# A nanobody interface with a Daphnia SleB domain protein

The target is a cell wall hydrolase SleB domain-containing protein from Daphnia.

Target sequence: MTENVSLDRSTPQGKQNYDILKKTLIGEAASESEEGQRAIFWVIYNRVRGNNTYWYDAFEGNNIVGVCLAKHQFECWNPGEESDDLIKNLNTSWAKKKMAEIDEWLPRVFEEQNPIGECDHYNNPNKKEDWKELSCINNLDFVKTIGNHHFYRTKPI

Starting nanobody, numbered sequentially along the chain: QVQLQESGGGLVQAGGSLRLSCAASRSGIDIRKMNWYRQPPGMQRELVATILMGDVTNYADSVKGRFTISRDRARNTVYLQMNSLKPEDTGVYYCNAKIEDRETGDENEYWGQGTQVTVSS

Modelled complex:
Amino acid sequence: MTENVSLDRSTPQGKQNYDILKKTLIGEAASESEEGQRAIFWVIYNRVRGNNTYWYDAFEGNNIVGVCLAKHQFECWNPGEESDDLIKNLNTSWAKKKMAEIDEWLPRVFEEQNPIGECDHYNNPNKKEDWKELSCINNLDFVKTIGNHHFYRTKPI
Amino acid sequence: QVQLQESGGGLVQAGGSLRLSCAASRSGIDIRKMNWYRQPPGMQRELVATILMGDVTNYADSVKGRFTISRDRARNTVYLQMNSLKPEDTGVYYCNAKIEDRETGDENEYWGQGTQVTVSS
């Protein structure tokens, strides 16, 4: 339970969770506010807790790393051009500055309230490509907007 | 089909350095995760270093600060730079990779044949 969402960099899992999550936030939300980036962290957290096998990579298991690297869930990690572009961007001085800013709040993310509750999906509604996967899901409730992103919760049955 | 080929092993004196390479046999793939394992004489195989997507790395405590895992994405090759080698680092070093075929989307796990590293006192 705690290890699969741990951000404690003194442990192997916590370090990998932290490092992958930070890079995911750059790939998904580098230009968003801290509040917008926190919200995406909580989507990832909620997916780990939801334990849906479609939301995590089988090799990595149900943890923050596995959720971030799940196929087709976070575009920045899609194989080929998208992940190549992310790697290039991570080496820029701009991205390193953004990662340093994330380092100022991410270690204490659990000390703040979850702004999106049980939301397990998000998109940028102004980007046509962000609708490709979301439009195939017919049981999502819109919950709120933070920055450029809409956040959604899977309907309870 | 993908094959992993290790190279760079050999005999080295304590305090020396070696650089291991692990190259994938074809193009059109993504290495999603690469591990280096080692098997000391008469012992079980143990994890030494990991590199994930985004060049996120992790190391066994026994090698931290001495070994560095890295990759060259253009050549589908992963490296293990081993510095300040000790006799305890002696063993057969294996690469292990999770690889995705870009055309089919198939993901499979592969092992190399191993390369001997011997550190003399």

All structures and binding outcomes here are computed predictions, and none has been measured in an assay.

## CDR2 and CDR1 beside Lys23 and Gln16

The first mutant, G54Y, replaces a CDR2 glycine whose backbone hydrogen-bonds to target Lys23. By the model's reckoning, it is a far weaker binder than the starting design, which remains the baseline. No reliable pose emerges, so its contacts are unknown. A large ring is probably hard to accommodate where the backbone comes so close to the target.

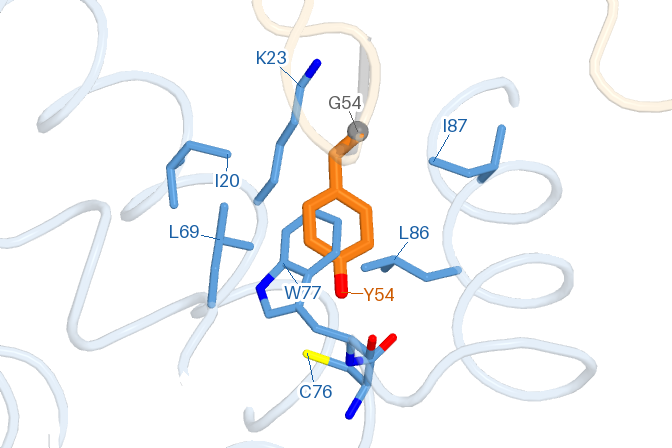
G54Y laid onto the earlier design's pose near target Lys23, Leu69 and Trp77, with the old residue gray, the new one orange and the target's residues blue. Only one of the repeated predictions is pictured each time, with dashes for its possible hydrogen bonds; only those that persist from model to model count as bonds in the text.

N58T alters a CDR2 asparagine that hydrogen-bonds to the backbone of target Pro12 and rests against Gln16. In a word, the prediction is better, and this mutant becomes the baseline. Thr58 gives up the Pro12 bond but hydrogen-bonds to Gln16 and packs against both Lys15 and Gln16. Its methyl and hydroxyl groups may suit a helical surface offering aliphatic stems alongside polar tips.

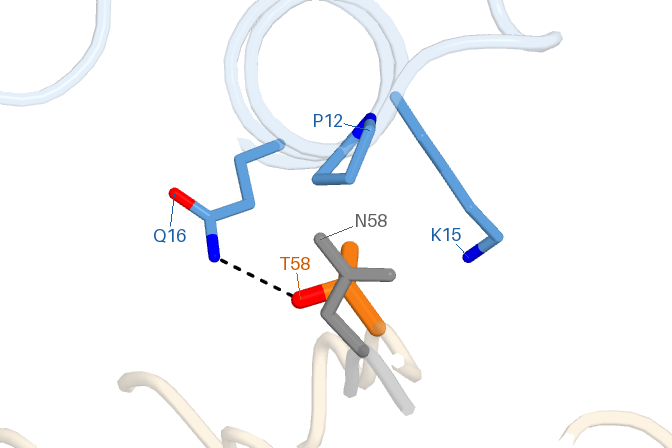
N58T beside target Pro12, Lys15 and Gln16.

In CDR1, K33R swaps a lysine that lies against target Phe59 and Glu60 and forms a salt bridge with the latter. The mutant's predicted affinity comes out ahead of the baseline's, and the swap is kept. Arg33 retains the bridge and adds a hydrogen bond to target Gln16. Elsewhere, binder Arg32 pairs with target Asp57, while binder Lys98 and Glu107 gain contacts with Phe59. The broad guanidinium group probably helps by engaging a target loop and helix at once.

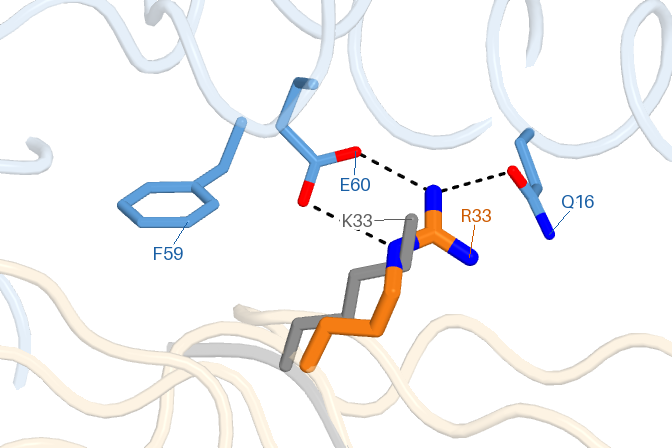
K33R with target Gln16, Phe59 and Glu60.

L52F enlarges a CDR2 leucine nestled against target Gln16, Ile20 and Val65. The predicted effect on target engagement is a large reduction, so the baseline stands. The model cannot place this mutant with confidence. Phenylalanine is still hydrophobic, which suggests that its size or rigid shape is the difficulty.

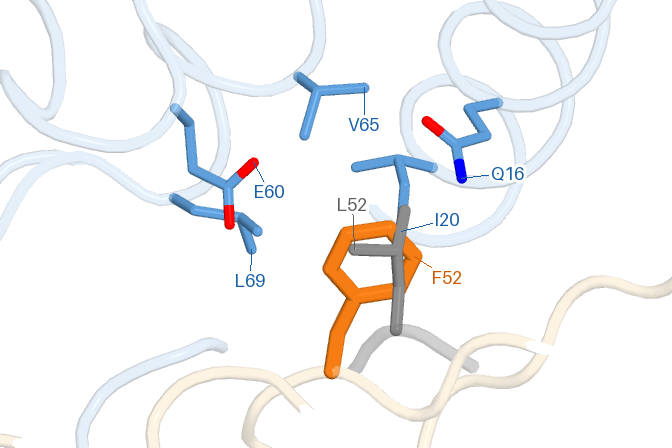
L52F among target Gln16, Ile20 and Val65.

## CDR3 at Phe59 and CDR2 along the helix

E107Y replaces a CDR3 glutamate that touches target Phe59 and sits near the like charge of Asp57. Predicted binding persists essentially unchanged, and Glu107 stays. Tyr107 keeps the Phe59 contact without the charge. Binder Arg102 gains a salt bridge to target Asp84, while binder Arg32 loses its bridge to Asp57. Either the repulsion costs little or these shifts offset its removal.

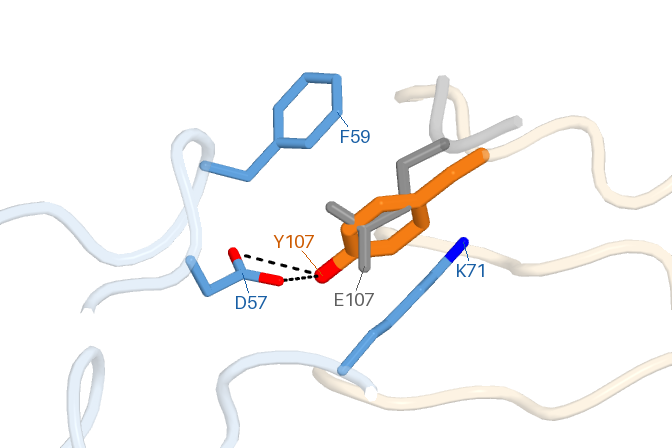
E107Y near target Asp57, Phe59 and Lys71.

V56F changes a CDR2 valine seated against Asp19, Ile20 and Lys23 on a target helix. With this swap in place, the binder is predicted to underperform the baseline by a wide margin, and valine is retained. No dependable pose is found. Valine probably fills the available space, leaving little room for a phenyl ring.

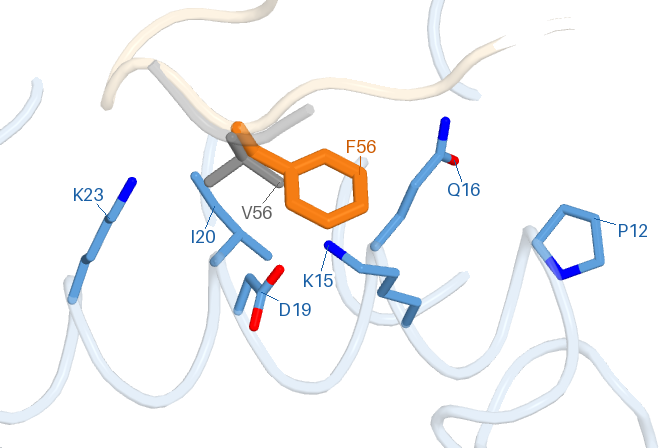
V56F against target Asp19, Ile20 and Lys23.

Next door, D55I replaces an aspartate that only grazes target Lys23. The model reckons this mutant about as good a binder as the baseline, and it is not carried forward. Ile55 packs against target Lys23, Trp77 and Ile87. Binder Val56 also reaches Gln16, and framework Arg73 pairs with target Asp84, but binder Gly54 loses its backbone bond to Lys23. The added packing may simply compensate for that loss.

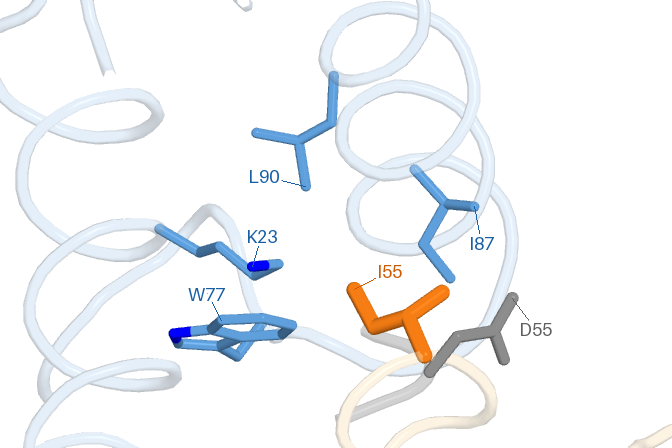
D55I beside target Lys23, Trp77 and Ile87.

## CDR1 at Glu60 and the apolar contacts of CDR2

R33Q removes the binder arginine that links target Gln16 and Glu60. The predicted result, put briefly, is much worse, and Arg33 stays. Gln33 hydrogen-bonds to Glu60 but forms no salt bridge and no longer bonds to Gln16. Binder Arg32 also loses its pairing with Asp57. A shorter, neutral amide appears to be a poor substitute for a positive charge beside this acidic loop.

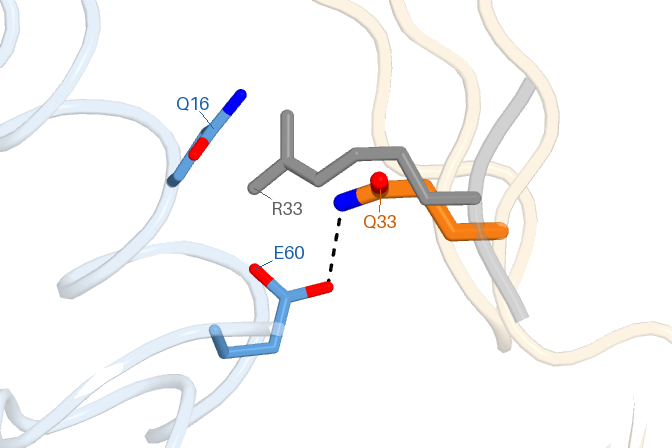
R33Q with target Gln16 and Glu60.

L52I rearranges the branching of the leucine that contacts target Gln16, Ile20 and Val65. Set against the baseline, its predicted affinity comes out about even, so leucine remains. Ile52 holds Gln16 and Ile20 but drops Val65, while binder Val56 picks up Gln16. Taken with L52F, this suggests that the site accepts either aliphatic isomer but not a bulkier ring.

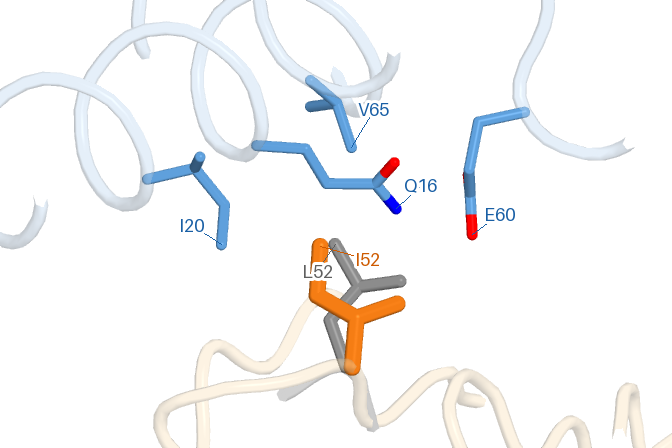
L52I among target Gln16, Ile20 and Val65.

G54F returns to the glycine whose backbone bonds to target Lys23. Modelled target engagement is reduced relative to the baseline, and glycine is kept. Phe54 preserves that bond, adds a backbone bond to target Glu82, and packs against Lys23, Leu69, Glu82, Leu86 and Leu90. However, binder Asp30, Met53 and Gly105 lose their respective contacts with target Pro79, Trp77 and Lys71. The ring seems to make room at the expense of the surrounding fit, consistent with the larger penalty for tyrosine.

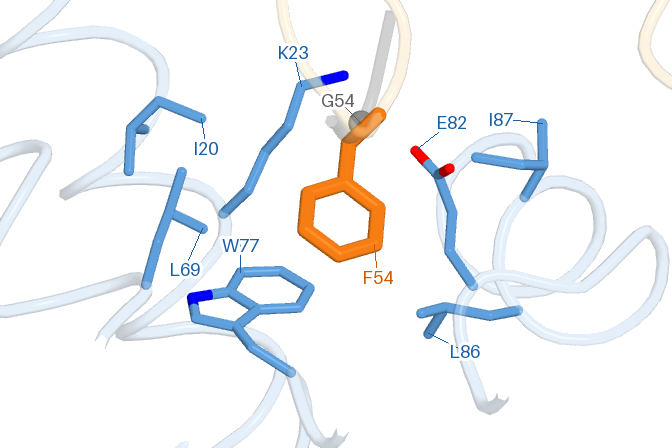
G54F near target Lys23, Leu69, Trp77, Glu82 and Leu86.

## The target's loops and the helix at Pro12

E107D shortens the CDR3 acid lying against target Phe59 and near Asp57. Relative to the baseline, predicted binding holds about steady, and the swap is not adopted. Asp107 remains close to Asp57 and trades the Phe59 contact for a salt bridge with target Lys71. Binder Val56 gains Gln16, and binder Lys98 loses its bond to the Phe59 backbone. With tyrosine also neutral, this position appears permissive.

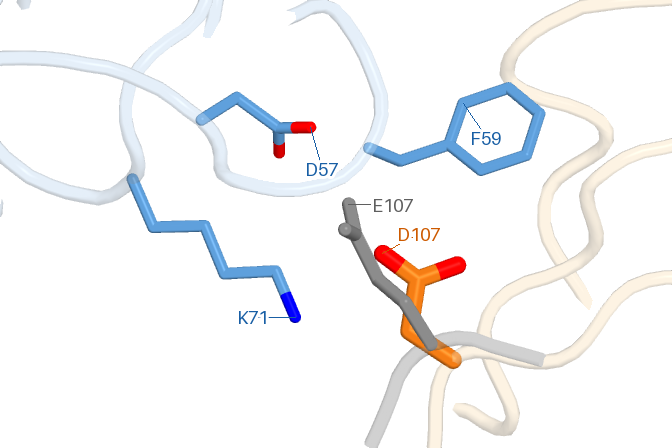
E107D near target Asp57, Phe59 and Lys71.

T58N restores the original asparagine in place of a threonine that now packs against target Pro12, Lys15 and Gln16 and hydrogen-bonds to Gln16. With this reversion, the binder is expected to underperform the baseline, so Thr58 stays. Asn58 hydrogen-bonds to both Gln16 and the Pro12 backbone, but packs only against Gln16. Threonine's advantage therefore seems to lie in its fit along the helix more than in hydrogen bonding.

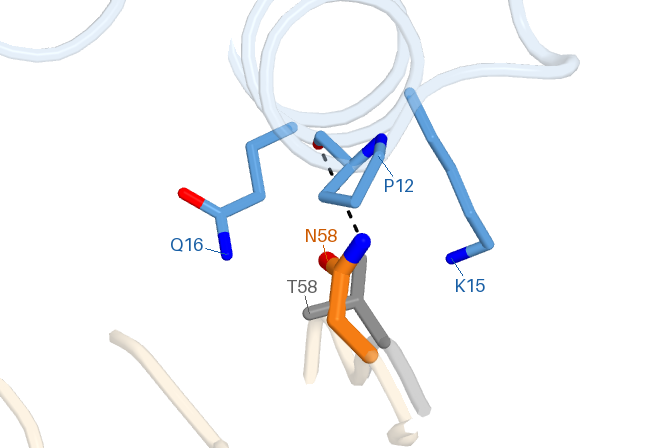
T58N beside target Pro12, Lys15 and Gln16.

R102I replaces a CDR3 arginine that, in the baseline, merely brushes target Gly80. By the model's reckoning, the mutant is a stronger binder, and it becomes the baseline. Ile102 itself only skims target Pro79 and Gly80. Binder Arg32 gains a bond to the Trp77 backbone, and binder Val56 touches Gln16. Target Asp57 now pairs with binder Lys98 instead of Arg32, and Lys98 releases the Phe59 backbone. The contacts at position 102 do not explain the gain, which may be indirect.

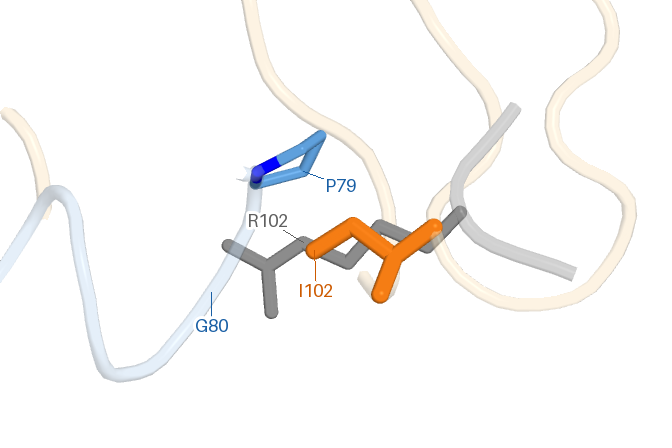
R102I next to target Pro79 and Gly80.

R33F puts an aromatic ring in place of the arginine bonded to target Gln16 and Glu60. In short, the prediction is far worse, and arginine is retained. Phe33 lies against Phe59 and Glu60 but makes neither polar interaction. Binder Glu109 gains Phe59, while binder Glu107 loses Phe59 and Lys71, and Val56 loses Gln16. As with glutamine, the missing positive charge is the likely cause.

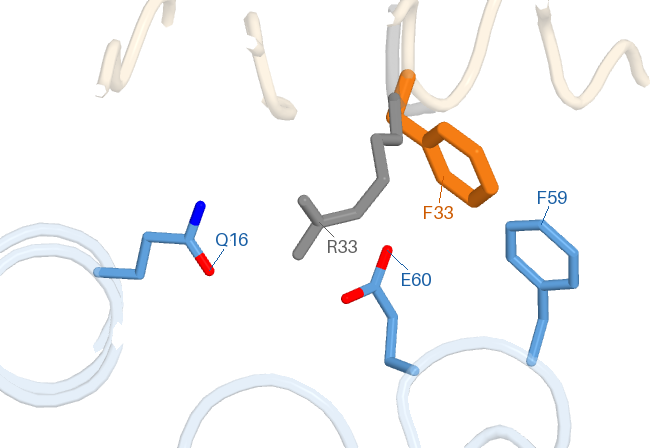
R33F with target Gln16, Phe59 and Glu60.

K98Y exchanges a CDR3 lysine that forms a salt bridge with target Asp57 and leans on Phe59. Its predicted affinity comes out roughly level with the baseline's, and Lys98 stays. Tyr98 packs against Phe59 and Glu60, while binder Arg32 takes over Asp57 and leaves the Trp77 backbone. Binder Glu100 shifts from Pro79 to Lys71, Glu107 pairs with Lys71, and Val56 loses Gln16. The lysine may be dispensable because another cation can serve Asp57.

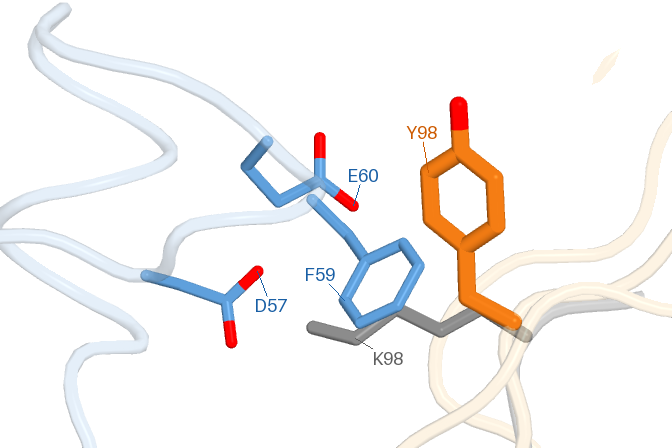
K98Y beside target Asp57, Phe59 and Glu60.

## The interface as a whole

The best design combines K33R, N58T and R102I. It has a confidently modelled interface and is predicted to bind far better than the starting nanobody.

Final sequence: QVQLQESGGGLVQAGGSLRLSCAASRSGIDIRRMNWYRQPPGMQRELVATILMGDVTTYADSVKGRFTISRDRARNTVYLQMNSLKPEDTGVYYCNAKIEDIETGDENEYWGQGTQVTVSS

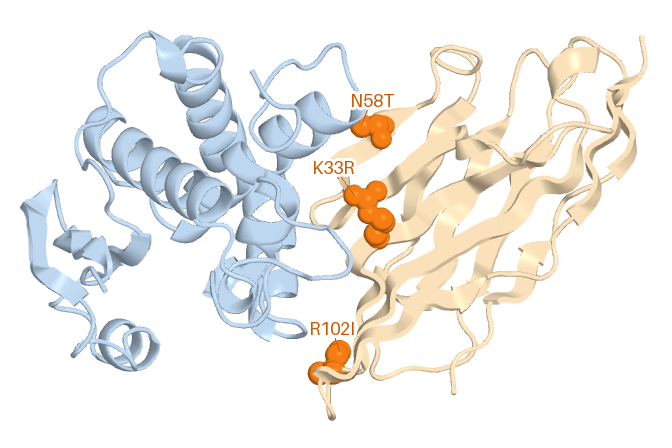
The final complex, with the target pale blue, the binder pale orange and the side chains that differ from the start as orange spheres.

The predictions favor a close-fitting CDR2 against the target's helices. Binder position 52 suits leucine or isoleucine against Gln16 and Ile20. Position 56 suits compact valine along Gln16, Asp19, Ile20 and Lys23, and glycine is preferred at 54, with its backbone bonded to Lys23. At 58, threonine is favored over asparagine for the surface of Pro12, Lys15 and Gln16. Binder Met53 also contacts target Leu69 and Trp77, although no swap tests it.

In CDR1, the predictions favor a positive charge at position 33, preferably arginine, which reaches both target Glu60 and Gln16. In CDR3, they prefer isoleucine to arginine at 102, for reasons that remain unclear. Positions 55, 98 and 107 tolerate the swaps tried without benefiting from them. The changes to avoid are aromatic rings at 52, 54 and 56, and loss of the charge at 33. Extra contacts are unlikely to help when they displace the ones around them.